# An antibody Fv against a winged helix-turn-helix domain

The surface covered by this antibody ran across helices and neighbouring loops, with acidic and basic side chains lying close together. It belonged to a winged helix-turn-helix domain-containing protein from Hyphomicrobiales.

The target sequence: MVVANGKFAVLTGSEALLVQRLAEVFPRVLTKEAALDWLYQFAAEGEEPEIKIIDVFICKARKKLDPIGVRIDTLWGKGYALAVDQKPVIIREAA

The starting Fv: VH: QVQLVQSGAEVKKPGASVKVSCKASGYIFTEYFIHWVRQAPGQGLEWIGKIYPGNGRTHFNQKFEDRATLTVDRSTSTVYMELSSLRSEDTAVYYCAKLDSDDDDYWGQGTTVTVSS VL: DIQMTQSPSSLSASVGDRVTITCRTSGNVINYLAWYQQKPGKAPKLLIYNAKNLEDAVPSRFSGSGSGTDYTLTISSLQPEDFATYYCQHSLTIRWTFGGGTKVEIK

Structure prediction before any mutation:
């Protein structure tokens, strides 16, 4: 789960992995290729995640994080980043 | 300014190995993939594979998985491509490139590898 | 693996002609397709990314179109400097593939 602003959100496995990585590289950009590589290491043998799924999981994560005040920015031509004007987020292994 | 500078031309005999270097500068080396692409004389572009310097993880075209090795030296911002068990059809120009699906491309100058008896 | 088939393999055209090059993919690449230009003795240069987006400093006579498994690069008015070989390339998954190339010769 993600904890911020006295609130929490529960993300699915892949959503949580992506948000964890965004927090680790903050305030820098996570390129979509780097995000794909990150998820690829957790994929079942023989699965080949498509780069489009990064956008899908970011979209799902945004919907769950908006109520707790955590924003993910899209940096066109680059990838995604946590908004630079927000407080540090805490990711917990709850799911 | 992003720059990729490759090592010089190589002449090898069949069965040998070759190791080509690619030194990167002008960007955060550990945050972007370096791709390797080759082109045999008069032929098209062929994607060999890529390496993420941040974690050393590699992904290959299945054709090359058994013979190609990509490594990184983070202290010198340099990627290495090694191709083993060389054959005459491995004669090509080998490029390293900083490619991203949504960003500018940057290519090394190319390294000619010639495999002949 | 997704196979990329370009056609034609070569063509000859006059300055000012409209040139169309096609790329057919064995599976849906969902517009994760790029077009590269390569002149003899030079590294390739990106022209179009994500099927339709023109790279910076690329002349507006270049355009990309298509979807699914059928993609097209168009040069609206061929110029002498457009003599080159053109490649499509997909980035749908972690492993990439180039098409076989289309050589454009100026008459």
């Amino acid at each position: 789960m993600v904890v911020a602003n006295g609130k929490f959100a529960v993300l699915t496995g892949s959503e949580a992995l992506l948000v964890q990585r965004l927090a680790e590289v903050f305030p820098r950009v996570l390129t979509k290729e780097a995000a794909l590589d990150w998820l690829y290491q957790f994929a079942a043998e023989g699965e080949e995640p498509e780069i489009k799924i990064i956008d899908v999981f970011i979209c799902k994560a945004r919907k769950k994080l908006d109520p707790i005040g955590v924003r993910i920015d899209t940096l066109w031509g680059k990838g995604y980043a946590l908004a630079v004007d927000q407080k540090p987020v805490i990711i917990r292994e709850a799911a | 300014q992003v720059q990729l500078v490759q090592s010089g031309a190589e002449v090898k005999k069949p069965g040998a190995s070759v190791k080509v270097s690619c030194k990167a500068s002008g960007y955060i080396f550990t945050e972007y993939f370096i791709h390797w692409v080759r082109q045999a004389p008069g032929q098209g572009l062929e994607w060999i594979g890529k390496i993420y310097p941040g974690n050393g993880r590699t992904h290959f075209n299945q054709k090359f998985e058994d013979r190609a090795t990509l490594t990184v030296d983070r202290s010198t911002s340099t990627v290495y491509m090694e191709l083993s068990s060389l054959r005459s059809e491995d004669t090509a120009v080998y490029y390293c490139a900083k490619l991203d699906s949504d960003d500018d491309d940057y290519w090394g100058q190319g390294t000619t590898v010639t495999v002949s008896s | 693996d997704i196979q990329m088939t370009q056609s034609p393999s070569s063509l000859s055209a006059s300055v000012g002609d409209r040139v169309t090059i096609t790329c057919r993919t064995s599976g849906n690449v969902i517009n994760y397709l790029a077009w590269y230009q390569q002149k003899p003795g030079k590294a390739p240069k990106l022209l179009i990314y994500n099927a339709k987006n023109l790279e910076d400093a690329v002349p507006s006579r270049f355009s990309g179109s298509g979807s699914g498994t059928d993609y097209t690069l168009t040069i609206s008015s061929l110029q002498p400097e457009d003599f080159a070989t053109y490649y499509c390339q997909h980035s749908l998954t972690i492993r990439w593939t180039f098409g076989g190339g289309t050589k454009v010769e100026i008459k």

Every structure and outcome here was computed, and no affinity was measured. Numbering runs sequentially along each chain; binder residues are marked heavy or light, and all others are the target's.

## The loops around Glu33 and Asp37

We begin with heavy F33Y/D103F, which ranked far worse than the start, our parent sequence. Heavy Phe33 had rested against the target's Glu33 and Asp37, while heavy Asp103 had grazed Gly77 and Lys78. The mutant could not be placed reliably, so the added hydroxyl and the lost charge both remained suspects.

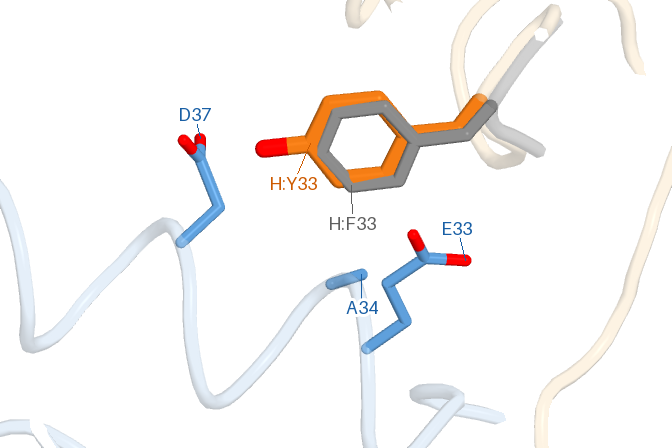
Heavy F33Y beside Glu33, Ala34 and Asp37, with the old side chain gray, the new one orange and target residues blue. Each close-up shows one of several predicted models, with close polar atoms joined by dashes; only those that persist from model to model count as bonds in the text.

Heavy Y32W with light L92V/T93K/I94Y was far less likely to bind, by the model. Heavy Tyr32 had met Thr31, and the edited stretch of CDR-L3 had touched Leu36, Asp37, Tyr40, Glu50 and Ile51. Larger rings may have crowded these sites, but no dependable structure emerged.

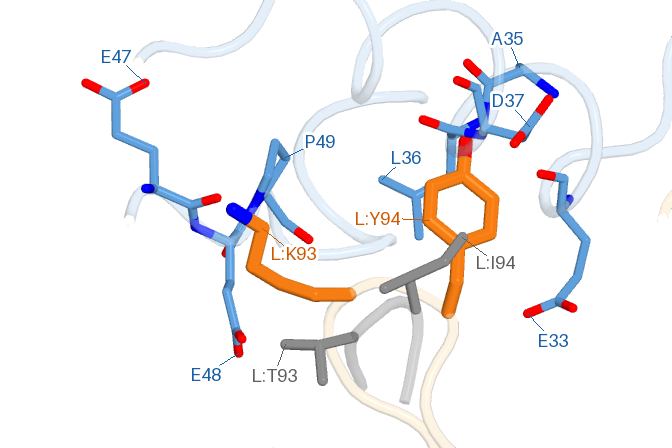
Light T93K/I94Y, overlaid on the parent pose near target Leu36, Asp37 and Glu48.

Next came heavy E31R/D102N, and it ranked far worse. In the parent sequence, heavy Glu31 had formed a salt bridge with Arg28, and heavy Asp102 with Lys32. Reversing one charge and neutralizing the other probably removed that attraction, although the new pose was uncertain.

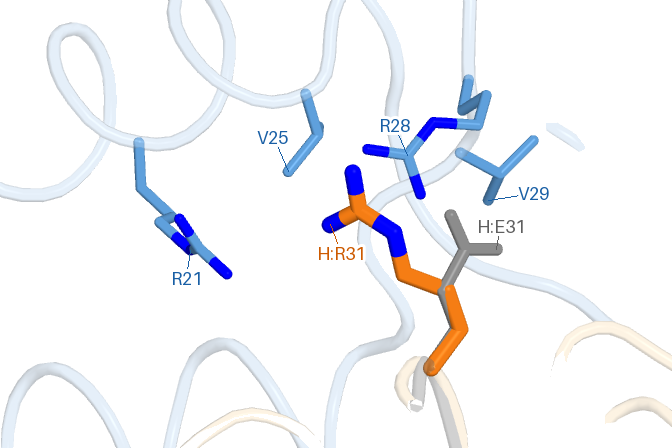
Heavy E31R, overlaid on the parent pose near target Val25, Arg28 and Val29.

Pairing heavy H35F with light L92K made binding much less likely, by the model. Heavy His35 had only brushed Glu33; light Leu92 had lain against Glu50, its backbone hydrogen-bonded to that of Ile51. A lysine near a glutamate might look attractive, but there was no trustworthy pose to show such a pairing.

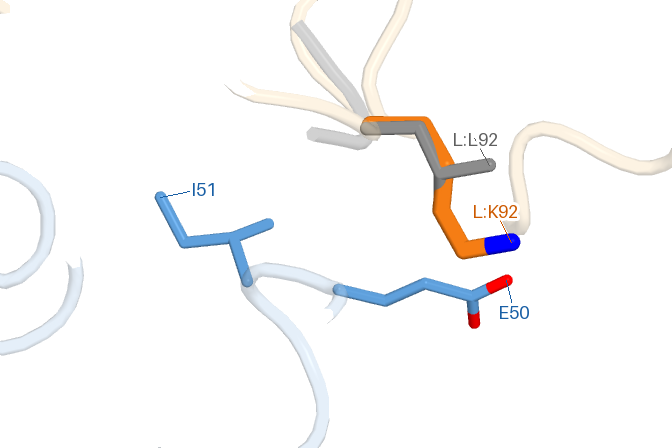
Light L92K, overlaid on the parent pose beside target Glu50 and Ile51.

The mutant carrying heavy R57Y and light R95H ranked far worse. Heavy Arg57 had paired with Asp37, and light Arg95 with Glu48. The complex was left unsettled, plausibly because tyrosine and a mostly neutral histidine offered these acids little compensating charge.

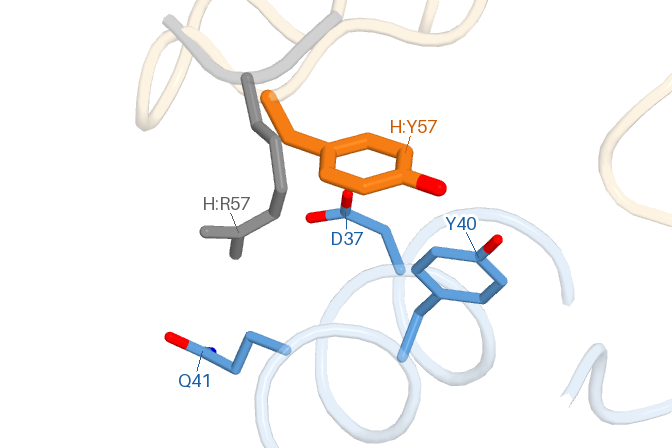
Heavy R57Y, overlaid on the parent pose near target Asp37, Tyr40 and Gln41.

With heavy Y32S/D102Y and light L92W/W96N, the design again ranked far worse. These edits removed rings from beside Thr31 and Glu33, took away the acid facing Lys32 and added bulk near Glu50. Without a credible pose, the contacts could not explain the loss.

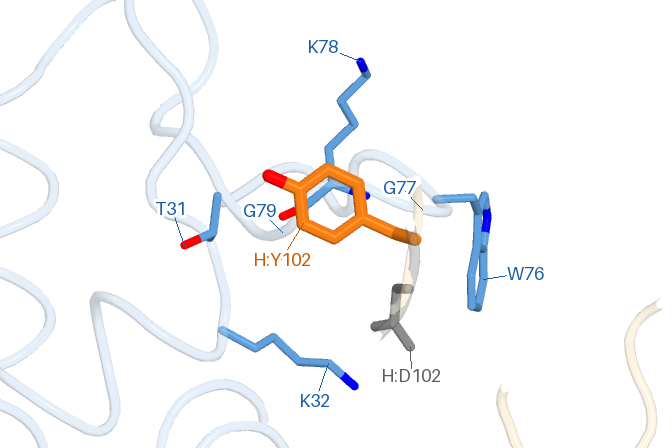
Heavy D102Y, overlaid on the parent pose near target Lys32, Gly77 and Lys78.

## CDR-H2, CDR-L1 and CDR-H3

Heavy G54F with light I30Y ranked better and became the parent sequence. Heavy Gly54 had made no lasting contact, whereas the phenylalanine reached Arg21 and Val25. Light Ile30 had skimmed Glu50, and the tyrosine now leaned on Lys52. Rings can cover the hydrocarbon stems of arginine and lysine, so either edit may have helped.

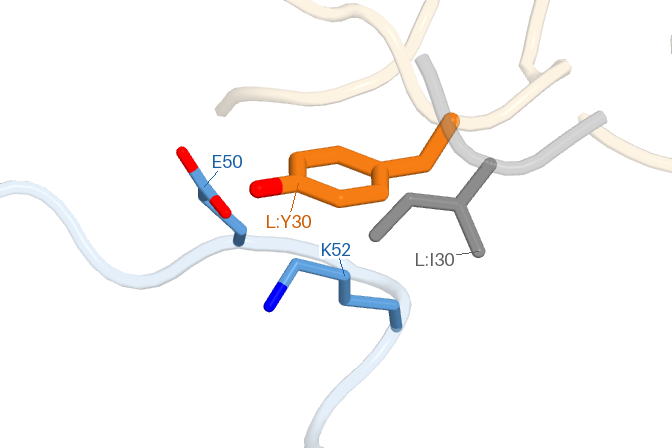
Light I30Y beside target Glu50 and Lys52.

Adding heavy N55R/S101T/D102E and light E55A made the design more likely to bind, by the model, and all were carried forward. The pose shifted. Where asparagine had made only glancing contact, heavy Arg55 formed a salt bridge with Asp37 and hydrogen-bonded to its backbone and to Gln41. Heavy Thr101 met Lys78, and heavy Glu102 exchanged the Lys32 salt bridge for a backbone hydrogen bond with Gly77. Light residue 55 had no stable contact before or after. The arginine's reach and charge offered an appealing explanation, but it was never tested alone.

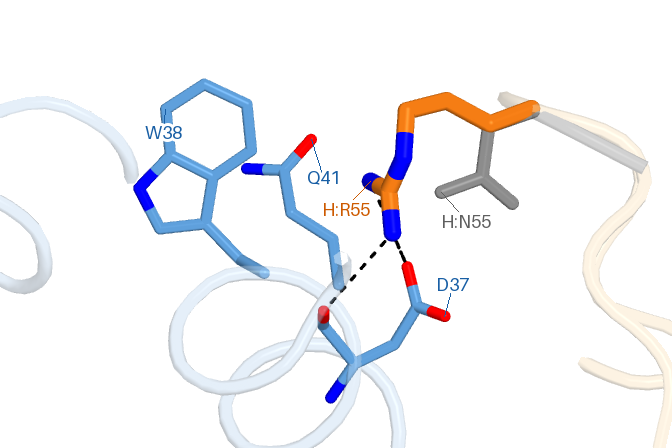
Heavy N55R near target Asp37, Trp38 and Gln41, with the old binder overlaid on the new pose.

## The aromatic contacts and their neighbours

Against this parent sequence, heavy F33V with light S91M ranked far worse. Heavy Val33 still touched Glu33 but lost the ring's contact with Asp37, while light Met91, like the serine, hardly reached Ile51. Alongside the earlier tyrosine mutant, this suggested a close fit for phenylalanine, though both mutants carried another edit.

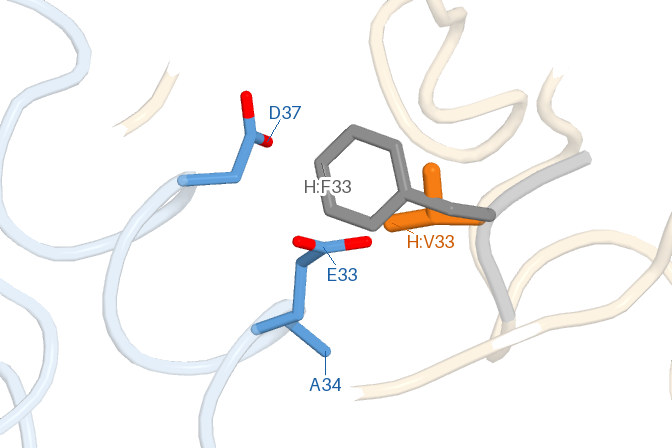
Heavy F33V beside target Glu33, Ala34 and Asp37.

Light L92A/W96Y was less likely to bind, by the model. Light Ala92 kept the backbone bond to Ile51 but gave up leucine's packing against Glu50 and Lys52. Light Tyr96 gained a hydrogen bond to Glu33, while heavy Arg55 lost its Asp37 salt bridge amid rearrangements in CDR-H2. The new contacts apparently did not repay the losses.

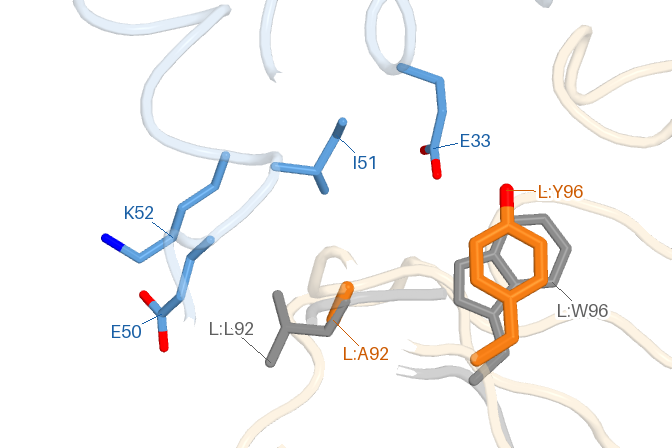
Light L92A/W96Y with target Glu33, Glu50, Ile51 and Lys52.

Then heavy F54K/T101F/E102D with light Y32S ranked far worse. Heavy Phe54 had covered Arg21 and Trp38, and light Tyr32 had lain against Ile51 and Lys52 while hydrogen-bonding to Asp55. Losing those rings may have been costly, but CDR-H3 also changed beside Gly77 and Lys78, and the mutant's placement was unreliable.

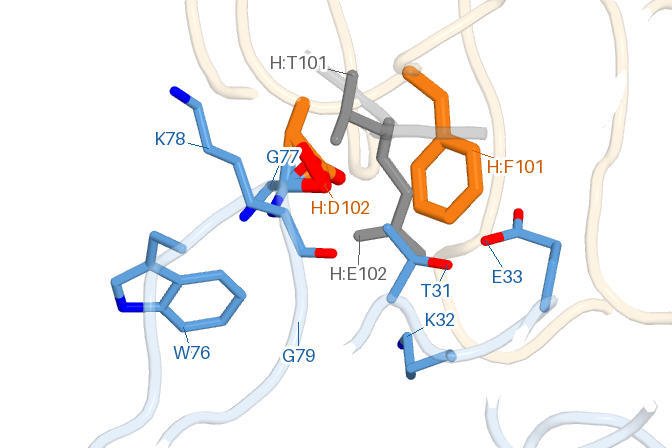
Heavy T101F/E102D near target Lys32, Gly77 and Lys78.

## The patches around Arg28, Lys52 and Glu48

Heavy E31D/I34M with light L92I ranked better, giving a new parent sequence. Heavy Asp31 retained the Arg28 salt bridge while shedding glutamate's packing against Val25 and Arg28. Heavy residue 34 still had no steady target partner, and light Ile92 reproduced leucine's contacts. Nothing in those contacts explained the gain.

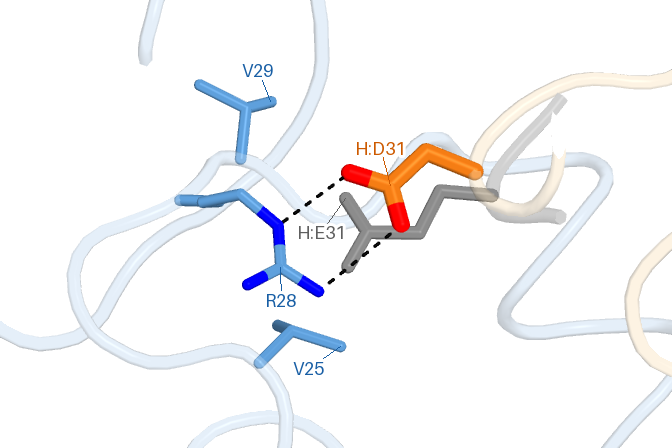
Heavy E31D beside target Val25, Arg28 and Val29.

Light Y30I/I92L, a return to the starting residues, ranked about the same and was not kept. Packing against Lys52 faded at both positions, while light Leu92 preserved the Glu50 contact and the backbone bond to Ile51. That extra cover on Lys52 therefore seemed dispensable.

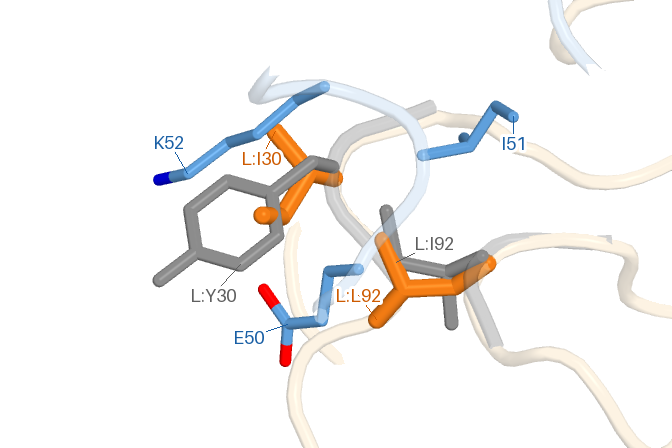
Light Y30I/I92L beside target Glu50, Ile51 and Lys52.

Combining heavy R57N with light Y30I left the design less likely to bind, by the model. Heavy Arg57 had by now paired with Glu45 and Glu48; the shorter, neutral asparagine hydrogen-bonded to Asp37 instead. Light Ile30 lost the Lys52 contact, but had been tolerated in the previous mutant, so the missing salt bridges were the likelier cause.

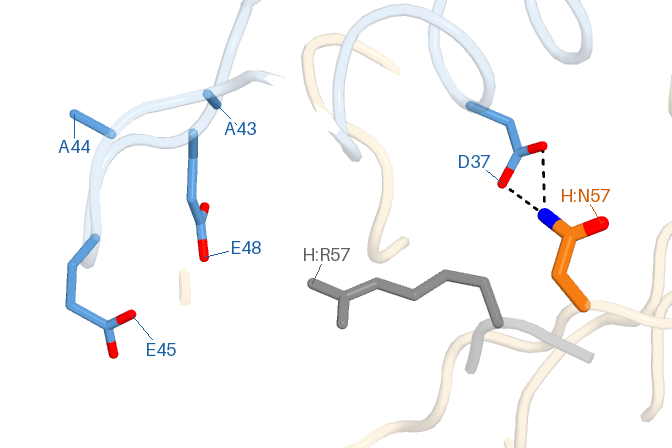
Heavy R57N with target Asp37, Glu45 and Glu48.

## Thr31 and the Gly77–Lys78 stretch

Heavy Y32L with light Y49R ranked far worse. The leucine scarcely reached Thr31, where the ring had packed, and light residue 49, in the framework, only grazed Gly77 either way. In CDR-H3, heavy Glu102 gained a salt bridge to Lys32 but lost its backbone bond to Gly77. Either edit might have disturbed the seating of that loop.

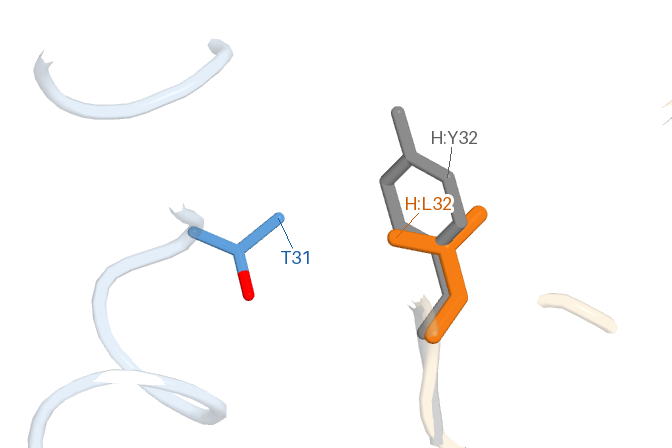
Heavy Y32L beside target Thr31.

The mutant with heavy T101Y and light I94K ranked worse. Heavy Tyr101 added Thr31 to the existing Lys78 contact, and light Lys94 stayed against Glu48 while reaching Leu36 and forming a salt bridge with Glu33. However, heavy Asp104 lost its salt bridge with Lys78. That loss, or the cost of drawing a lysine out of water, may have outweighed the additions.

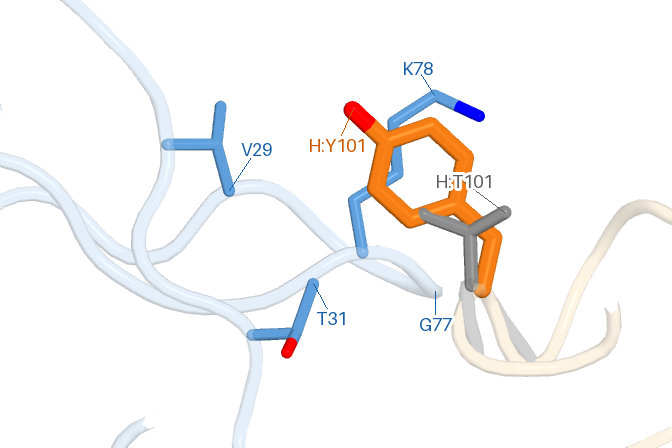
Heavy T101Y near target Thr31, Gly77 and Lys78.

## The whole interface

The best design carried heavy E31D/I34M/G54F/N55R/S101T/D102E and light I30Y/E55A/L92I, and it ranked far better than the start, with a confidently predicted interface.

Its sequence: VH: QVQLVQSGAEVKKPGASVKVSCKASGYIFTDYFMHWVRQAPGQGLEWIGKIYPFRGRTHFNQKFEDRATLTVDRSTSTVYMELSSLRSEDTAVYYCAKLDTEDDDYWGQGTTVTVSS VL: DIQMTQSPSSLSASVGDRVTITCRTSGNVYNYLAWYQQKPGKAPKLLIYNAKNLADAVPSRFSGSGSGTDYTLTISSLQPEDFATYYCQHSITIRWTFGGGTKVEIK

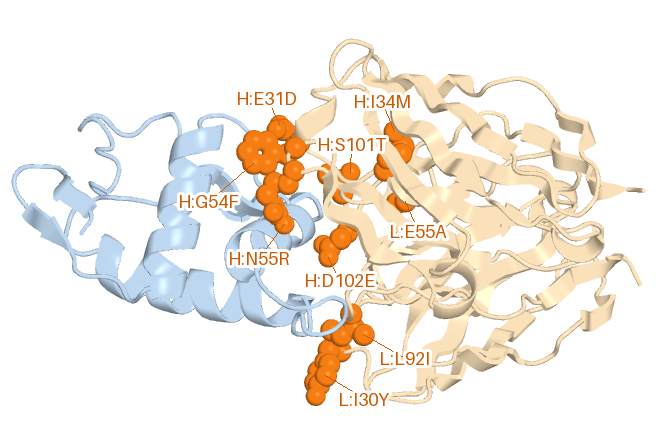
The final complex, with the target pale blue, the binder pale orange and side chains that differ from the start as orange spheres.

So what did this target want? Because the edits came in groups, the answer is an inference. The predictions favored charges matched patch by patch: an acid at heavy 31 for Arg28, acids at heavy 103 and 104 for Lys78, and heavy Lys50, heavy Arg55, heavy Arg57 and light Arg95 for the acidic surface from Glu33 to Glu48.

They also favored rings at heavy 32, 33 and 54 and light 32, facing Thr31, Asp37, Arg21 and Ile51 respectively, with leucine or isoleucine at light 92. Backbone hydrogen bonds tied CDR-L3 to Ile51 and CDR-H3 to Gly77.

The changes to avoid, by the model, were shrinking those rings, removing the matched charges and putting bulky aromatics into CDR-H3. Even a new salt bridge or hydrogen bond had to be weighed against what the other loops gave up.